Substitutions in an antibody Fv designed against a heme-binding protein

The starting design is an antibody Fv whose heavy and light chain loops rest against a heme-binding protein from Pseudomonadota. All structures and changes in binding described here are computed, and none has been measured.

Target sequence: MMTLTLEQARRAVDCALELADTRYTQRPLSAAVCDAHGELLSFARMDNAKLLTIELTQRKARTSSRLGCTTQAFLQRLQKESLDISYFADPRFTALPGGVPILHNGKCLGAVAVGGLSAQEDHDAAMAVAECLLKEIAE

Starting design: VH: QVQLVQSGAEVKKPGSSVKVSCKASGGNLLYSQFSWVRQAPGQGLEWMGGIYAVDGVTNYAQKFQGRVTITADESSAYMELSSLRSEDTAVYYCATLKENASDDADSYWGQGTLVTVSS VL: DIQMTQSPSTLSASVGDRVTITCRASQNIMDYLAWYQQKPGKAPNLLIYKASNLQTGVPSRFSGSGSGTEFTLTISSLQPDDLATYYCQQLKQGYTFGQGTKVEVK

Co-folded model of the target and the binder:
Amino acid sequence: MMTLTLEQARRAVDCALELADTRYTQRPLSAAVCDAHGELLSFARMDNAKLLTIELTQRKARTSSRLGCTTQAFLQRLQKESLDISYFADPRFTALPGGVPILHNGKCLGAVAVGGLSAQEDHDAAMAVAECLLKEIAE
Amino acid sequence: QVQLVQSGAEVKKPGSSVKVSCKASGGNLLYSQFSWVRQAPGQGLEWMGGIYAVDGVTNYAQKFQGRVTITADESSAYMELSSLRSEDTAVYYCATLKENASDDADSYWGQGTLVTVSS
Amino acid sequence: DIQMTQSPSTLSASVGDRVTITCRASQNIMDYLAWYQQKPGKAPNLLIYKASNLQTGVPSRFSGSGSGTEFTLTISSLQPDDLATYYCQQLKQGYTFGQGTKVEVK
């Protein structure tokens, strides 16, 4: 598998929406999937999701894809090494947890992100969505 | 079917270190947390720590901070315990528990690795 | 670290009895709790996840309830095959276990 398709990205967003229903008691969230370049493939927001999450969730996916790591790991790195996020020269990066890269056969195919829950919940949800997508790719 | 297969039994002297490996096959566990759990003879289960293979983020039980190091790659996890004492004699398991989006769960445990610490 | 306290430590009951095992967390863990059964010489088997969801293949006589800090595993009608040690595990922060409950049949 060389690249994520729109169909795969849409199903991953649907997986995130299902998690809101089944795991998070319909708490409103936003979900984004981007390709290996950090560019958006699919996005959805639930009714009543906070408007901040529209841009923020997309930035989590972008950051995770372009760095090849979770935004949680990126945050830990910035803190541990006392780095400023602006050193990474992308004004659309964020270090807020909730972005997770799609890694397959040693390559980053893109990333998924969730926003609108707590930081840890956004991270956990994005991990579950990434696995959902990876299982589909491995088929 | 995912299977977790651990390295073989070890006999160690006090003060040394042991490294136990856990290899996953039959699936991809990159987005799961690999945990290490031990059980001394006749005792209960004791969580030691865990790691997400995707980003290498670790979490250690306070009791083992400073003595345990957990690492992983896409298909394997490793646990190293240093400054061994006789109290560290136990069976060491690697394990995962994942909750799926469909309100389901997968639970995988290795067969266990006996580590004996004796002088 | 979140401490998990199980009671009782040992339980003796007759076949057909209703058995309850409780587990208390030192802080709120919401529903992030699992229950395991372990037989001698074997790795633990998952019974219940997210406090109340029955794992596929586990007999319906097993059920879990609770949230926050107090949780209960119930065996509605004890069977000989249920002789084992039972553990709760919190999955909110770290993944600590209770000390276990050994169930014996009279």
């Amino acid at each position: 598998m060389m690249t994520l398709t729109l169909e795969q990205a849409r199903r991953a967003v649907d997986c995130a929406l299902e998690l809101a229903d089944t795991r998070y008691t319909q708490r409103p969230l936003s979900a984004a999937v981007c390709d290996a370049h950090g560019e958006l493939l699919s996005f959805a927001r639930m009714d009543n999701a906070k408007l901040l999450t529209i841009e923020l969730t997309q930035r989590k996916a972008r950051t995770s894809s372009r760095l090849g790591c979770t935004t949680q790991a990126f945050l830990q790195r910035l803190q541990k090494e006392s780095l400023d996020i602006s050193y990474f020269a992308d004004p659309r990066f964020t270090a807020l947890p909730g972005g997770v890269p799609i890694l397959h056969n040693g390559k980053c195919l893109g990333a998924v992100a969730v926003g609108g829950l707590s930081a840890q919940e956004d991270h956990d949800a994005a991990m579950a969505v990434a696995e959902c997508l990876l299982k589909e790719i491995a088929e | 079917q995912v299977q977790l297969v651990q390295s073989g039994a070890e006999v160690k002297k006090p003060g040394s270190s042991v490294k136990v490996s856990c290899k996953a096959s039959g699936g991809n566990l990159l987005y799961s947390q690999f945990s290490w759990v031990r059980q001394a003879p006749g005792q209960g289960l004791e969580w030691m720590g865990g790691i997400y293979a995707v980003d290498g983020v670790t979490n250690y039980a306070q009791k083992f901070q400073g003595r345990v190091t957990i690492t992983a790659d896409e298909s394997s996890a490793y646990m190293e315990l240093s400054s061994l004492r006789s109290e560290d004699t136990a069976v060491y398991y690697c394990a995962t528990l994942k909750e799926n989006a469909s309100d389901d769960a997968d639970s995988y445990w290795g067969q266990g690795t006996l580590v004996t610490v004796s002088s | 670290d979140i401490q998990m306290t199980q009671s009782p430590s040992t339980l003796s009951a007759s076949v057909g009895d209703r058995v309850t095992i409780t587990c208390r967390a030192s802080q709120n863990i919401m529903d992030y709790l699992a229950w395991y059964q372990q037989k001698p010489g074997k790795a633990p088997n998952l019974l219940i996840y997210k406090a109340s969801n029955l794992q596929t293949g586990v007999p319906s006589r097993f059920s879990g309830s609770g949230s926050g800090t107090e949780f209960t595993l119930t065996i509605s009608s004890l069977q000989p095959d249920d002789l084992a040690t039972y553990y709760c595990q919190q999955l909110k922060q770290g993944y600590t276990f209770g000390q276990g409950t050994k169930v014996e049949v009279k």

Numbering runs sequentially along each chain. H: and L: mark the antibody's heavy and light chains, and unprefixed residues belong to the target.

In CDR-H1, H:L30 touches L103, while H:Y31 lies against V100, M127, A130, E131 and L134 and hydrogen bonds to the backbone of P101 and L103. In CDR-H2, H:Y52 and H:V54 meet M127, H:D55 hydrogen bonds to T70, and H:V57 rests on A73 and Q76. H:K98 forms a salt bridge with E131, and L:D31, L:Y32 and L:K50 gather around R23. Each variant is compared with the working design, the best one so far.

Which tag fits the predicted binding of the H:E99Y variant: better, worse or tie? Better. The CDR-H3 glutamate only grazes R23, whereas the tyrosine packs against it and hydrogen bonds to it through its own backbone. An aromatic ring can lie along an arginine side chain, which may explain the gain. H:A101 also reaches E18, though H:D55 leaves A73. This variant becomes the working design.

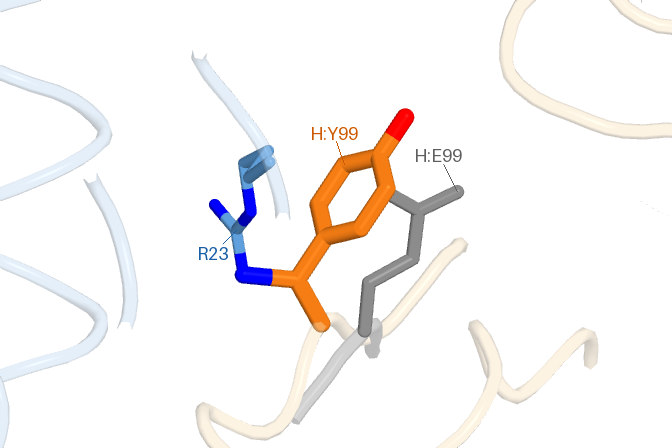
H:E99Y beside R23, with the old side chain in gray, the new one in orange and the target in blue. Here and below, any dashes link polar atoms that lie close in one sampled model; some don't hold up in repeat predictions, and the text doesn't count them.

H:Y31R + L:Y32F would impair recognition of the target: true? True, predicted recognition is badly impaired, and the pair is dropped. No reliable pose emerges, so the new contacts are unknown. Arginine puts a flexible, charged side chain where H:Y31 occupied a largely nonpolar patch. In CDR-L1, phenylalanine lacks the hydroxyl of L:Y32, which was hydrogen bonding to R27 and E121. Either change could be responsible.

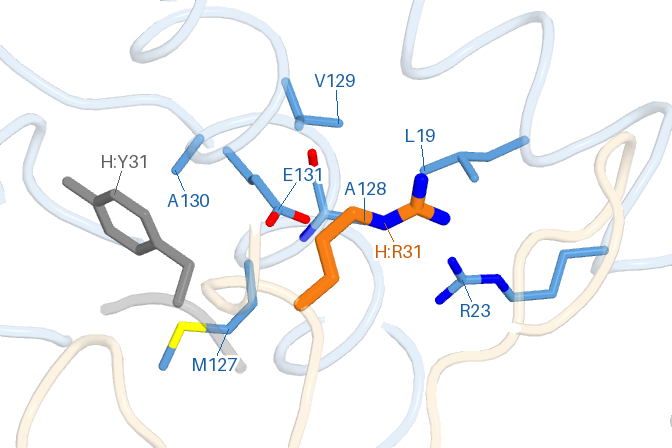
H:Y31R, with the variant laid onto the earlier design's pose, near R23, M127, A130 and E131.

Is H:Y52R + L:K50D a gain-of-affinity pair? No, it reduces predicted affinity and is set aside. H:Y52 packed on H123 and M127 and hydrogen bonded to D124. Arginine keeps H123 and bonds to it and to Q72, but gives up M127 and D124. In CDR-L2, aspartate replaces the lysine's packing and hydrogen bond at R23 with a salt bridge, while L:Y32 loses its bond to E121. The new charge pair apparently cannot offset the losses.

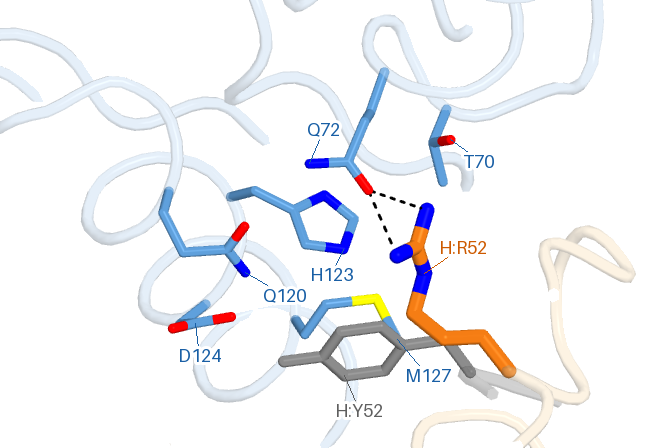
H:Y52R among Q72, H123, D124 and M127.

Should the H:Y31R + L:Y95P variant be tagged better, worse or tie? Far worse in predicted binding, so it is discarded. Again the complex cannot be placed with confidence. L:Y95 in CDR-L3 only brushed D124, although proline could distort that loop. Suspicion falls on H:Y31R, common to both variants that lose the pose, but it has not been tested alone.

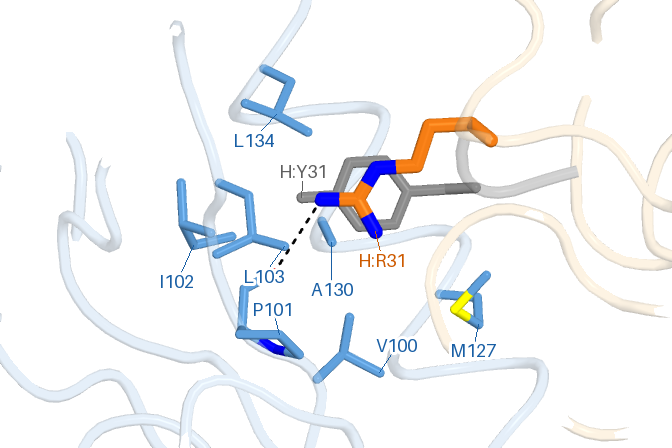
H:Y31R with V100, P101, L103, M127, A130 and L134.

Is it true that H:D103G + L:N53S would impair recognition? Not true; predicted recognition improves, and both substitutions are kept. H:D103 in CDR-H3 had no lasting contact, and glycine merely skims T22. Position L:53 in CDR-L2 has no stable contact before or after. Elsewhere, H:L30 settles on L103, and H:D55 bonds to Q72 and returns to A73. Glycine may let the loop sit more comfortably, but the direct contacts do not explain the result.

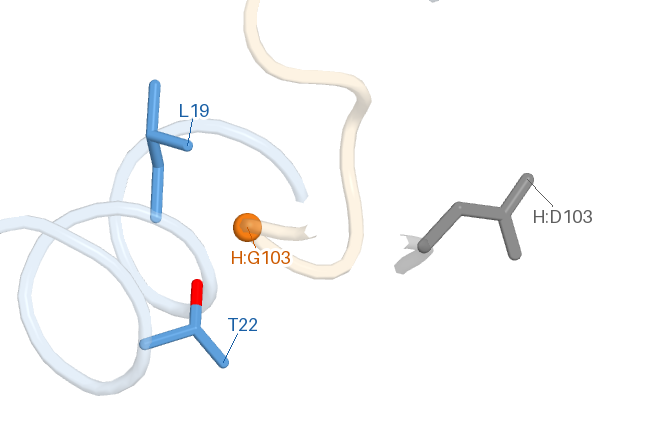
H:D103G near L19 and T22, with the old binder laid onto the new pose.

Is H:L30A a gain-of-affinity substitution? No, modelled affinity falls, and leucine stays. Leucine packed against L103, which the short alanine does not reach. H:Y31 also loses its packing on E131, and H:D55 lets go of Q72 and A73. The leucine may help seat the neighbouring loops as well as supply a nonpolar contact.

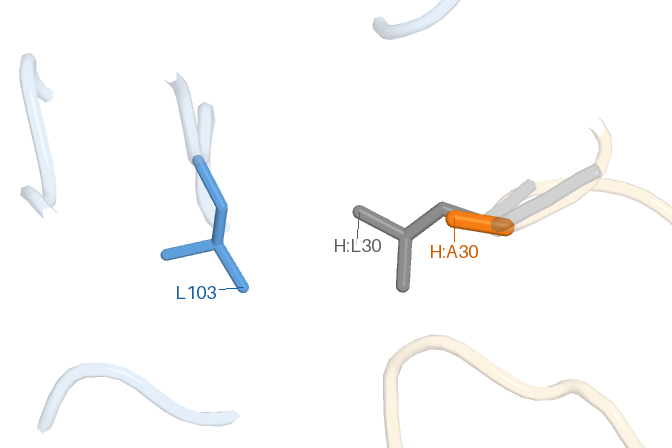
H:L30A next to L103.

Better, worse or tie: how does the H:D55E + L:Y32H variant fare? Predicted binding is far worse, and the working design stands. H:D55 hydrogen bonded to T70 and Q72, while L:Y32 packed on R23 and E121 and bonded to E121. The variant has no dependable pose. Glutamate keeps the charge but extends it farther, and histidine shortens the ring's reach, so either could spoil a close polar fit.

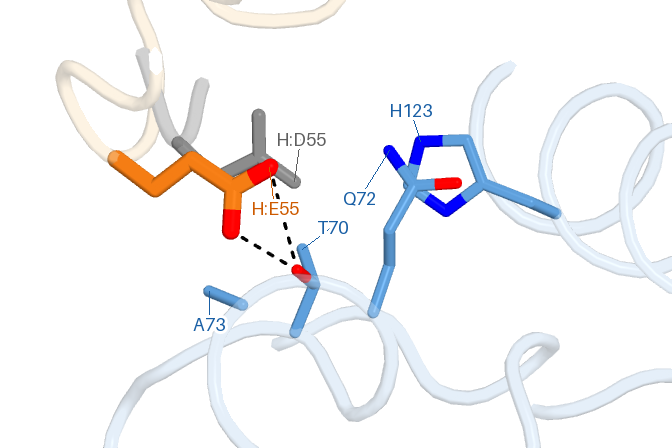
H:D55E with T70, Q72, A73 and H123.

H:D55S would impair recognition of the target: true? True, recognition is predicted to suffer, and aspartate is retained. Serine makes only glancing contact with T70 and A73, without the hydrogen bonds to T70 and Q72. Nearby, H:Y52 loses its bond to D124 and H:V57 leaves Q72. Aspartate's branched carboxylate seems to suit this spot in a way that a shorter polar side chain cannot copy.

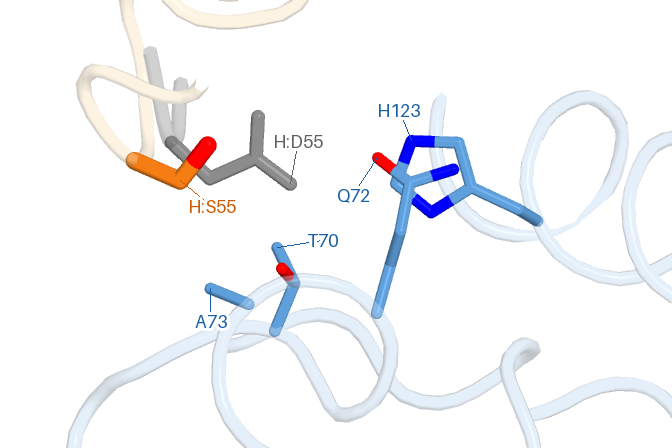
H:D55S beside T70, Q72 and A73.

Is H:Y31F a gain-of-affinity substitution? No, it lowers predicted affinity and is not kept. Phenylalanine still packs on V100, M127, A130, E131 and L134, but the hydrogen bonds to the backbone of P101 and L103 vanish, and H:L30 slips off L103. Since the side chains differ only by a hydroxyl, this is good evidence that the tyrosine's bonds to the target strand matter beyond its ring.

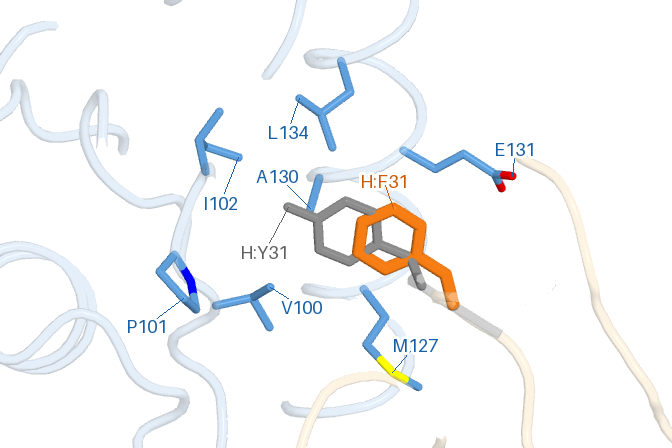
H:Y31F among V100, P101, M127, A130, E131 and L134.

Which tag suits the H:K98G variant: better, worse or tie? A tie in predicted binding, which leaves the working design unchanged. Glycine gives up the CDR-H3 lysine's salt bridge with E131 and makes no lasting contact. H:V54 gains L103 and H:A101 gains A128, while H:L30 and H:D55 shed contacts. The bridge may be worth little, as is common when water competes for both charges, or the new packing may compensate.

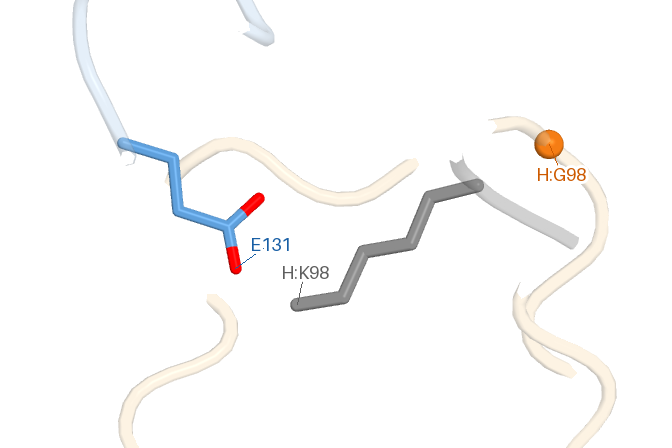
H:K98G near E131.

Would H:V54L + L:K50W impair recognition? No, computed recognition improves, and both join the working design. Valine at H:54 packed only on T70, whereas the longer leucine also reaches P101, L103 and M127, the nonpolar surface beside H:Y31. At L:50, tryptophan keeps the packing on R23, gives up a hydrogen bond to the T22 backbone, and removes a positive charge beside the arginine. Both changes are plausible contributors, and their shares cannot be separated.

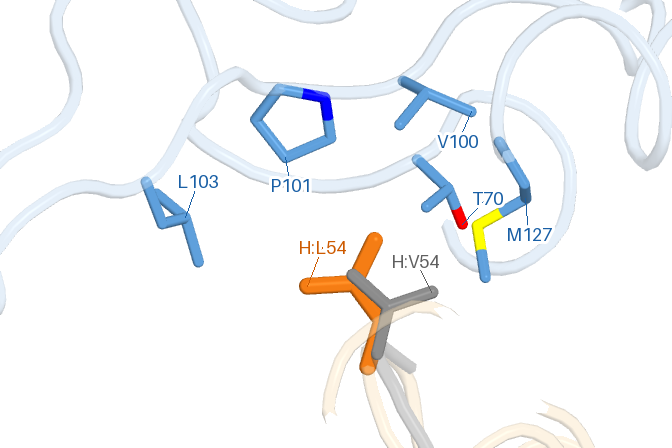
H:V54L with T70, P101, L103 and M127.

Is H:L30P + H:Y52L a gain-of-affinity pair? No, predicted affinity drops sharply, and neither is adopted. H:L30 by now only brushes M127, and proline makes no stable contact, though it could strain the loop carrying H:Y31. H:Y52 packed on Q72, H123 and D124 and hydrogen bonded to D124, while leucine touches only M127. H:D55 and H:V57 both lose Q72, and L:Y32 moves from its E121 bond toward Q120 and D124. The polar network around CDR-H2 appears to loosen, though either substitution could cause that.

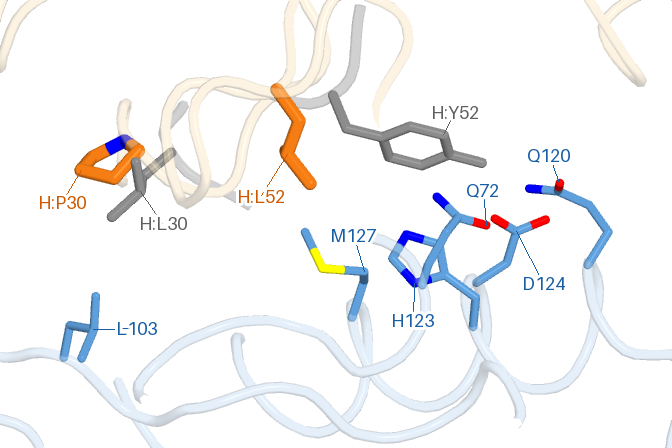
H:Y52L and H:L30P with Q72, L103, H123, D124 and M127.

Is the H:A101V variant better, worse or a tie? Better in predicted binding, and it is carried forward. The CDR-H3 alanine sat loosely near C15, E18, L19 and T22. Valine packs against C15, L19, A128 and C132, and its backbone hydrogen bonds to T22. Its extra methyl groups probably fill a nonpolar hollow between target helices that alanine left partly empty.

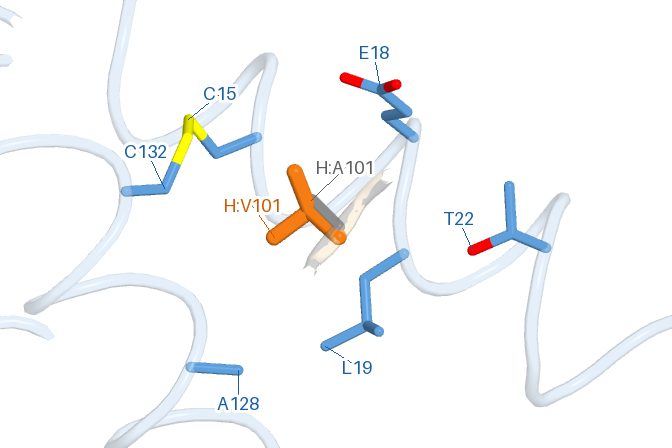
H:A101V among C15, L19, T22, A128 and C132.

H:N28D would impair recognition of the target: true? Not true; predicted recognition stays about level, and asparagine remains. Both residues at this CDR-H1 position barely reach E131. The added negative charge is presumably too peripheral to matter.

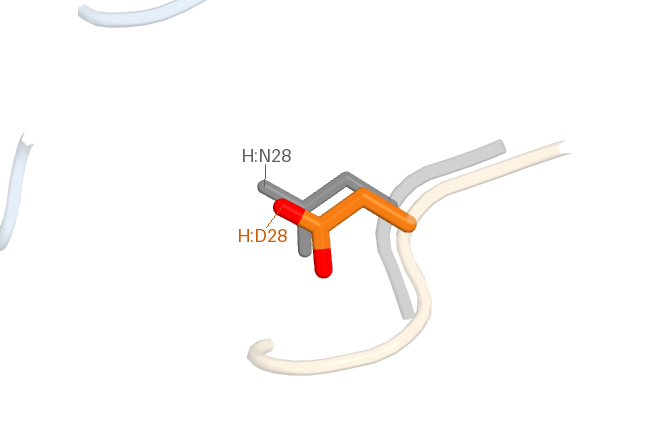
H:N28D, with no target residue close enough to be drawn.

Is H:Y31E + H:L54N a gain-of-affinity pair? No, it greatly reduces predicted affinity and is rejected. Glutamate loses the tyrosine's bonds to the target backbone and packs only on E131, bringing like charges together. Asparagine just grazes T70 and M127, where leucine packed on both and on L103. The whole pose shifts, probably because a nonpolar patch now faces charged and polar side chains.

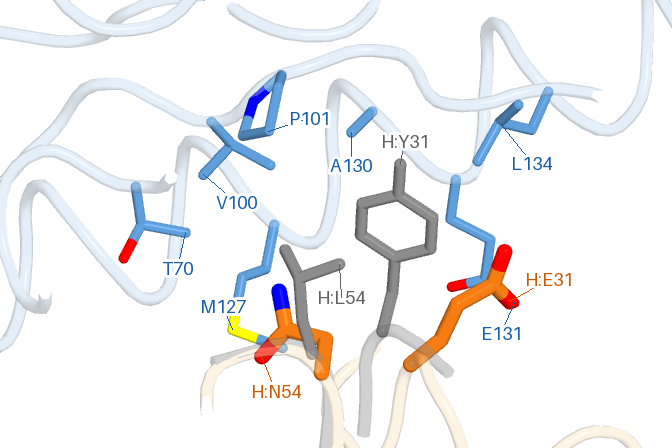
H:Y31E and H:L54N with T70, P101, M127 and E131.

Which tag belongs on the H:L54Y variant: better, worse or tie? Worse in predicted binding, so leucine is kept. The new tyrosine leaves T70, packs on V100, P101, L103 and M127, and hydrogen bonds to the backbone of P101 and L103. However, H:Y31 loses those very bonds, along with its packing on A130. The tyrosines seem to compete for the same site, whereas leucine fits alongside H:Y31.

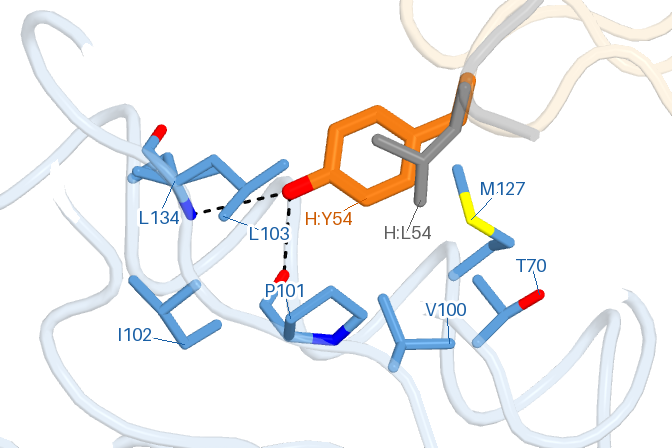
H:L54Y with V100, P101, L103 and M127.

The best design overall carries H:V54L + H:E99Y + H:A101V + H:D103G + L:K50W + L:N53S. Its predicted binding is far better than the starting design's, and its interface is modelled with confidence.

Final design: VH: QVQLVQSGAEVKKPGSSVKVSCKASGGNLLYSQFSWVRQAPGQGLEWMGGIYALDGVTNYAQKFQGRVTITADESSAYMELSSLRSEDTAVYYCATLKYNVSGDADSYWGQGTLVTVSS VL: DIQMTQSPSTLSASVGDRVTITCRASQNIMDYLAWYQQKPGKAPNLLIYWASSLQTGVPSRFSGSGSGTEFTLTISSLQPDDLATYYCQQLKQGYTFGQGTKVEVK

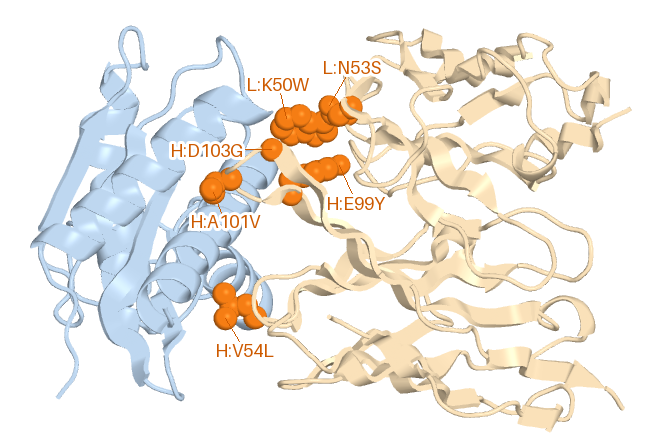
The whole final complex, with the target in pale blue, the binder in pale orange and side chains that differ from the start as orange spheres.

Against this target, the predictions most clearly favor tyrosine at H:31, with its ring on M127, A130, E131 and L134 and its hydroxyl bonded to the backbone of P101 and L103. They favor medium-sized nonpolar side chains beside it, with leucine at H:30 and H:54, and valine at H:101 against C15, L19, A128 and C132. The polar side of the site suits aspartate at H:55 for T70 and Q72. Tyrosines at H:52 for D124 and at L:32 for E121 also look worth keeping, though they were only replaced in pairs. Aromatic residues at H:99 and L:50, both introduced beside R23, appear in improved variants, although only L:W50 holds that contact in the final model.

The predictions argue against a charge or a missing hydroxyl at H:31, a competing tyrosine at H:54, and shorter side chains at H:30 or H:55. They show little preference between asparagine and aspartate at H:28, or for keeping the H:K98 salt bridge. Overall, they favor filling the nonpolar patches while leaving the existing hydrogen bonds undisturbed.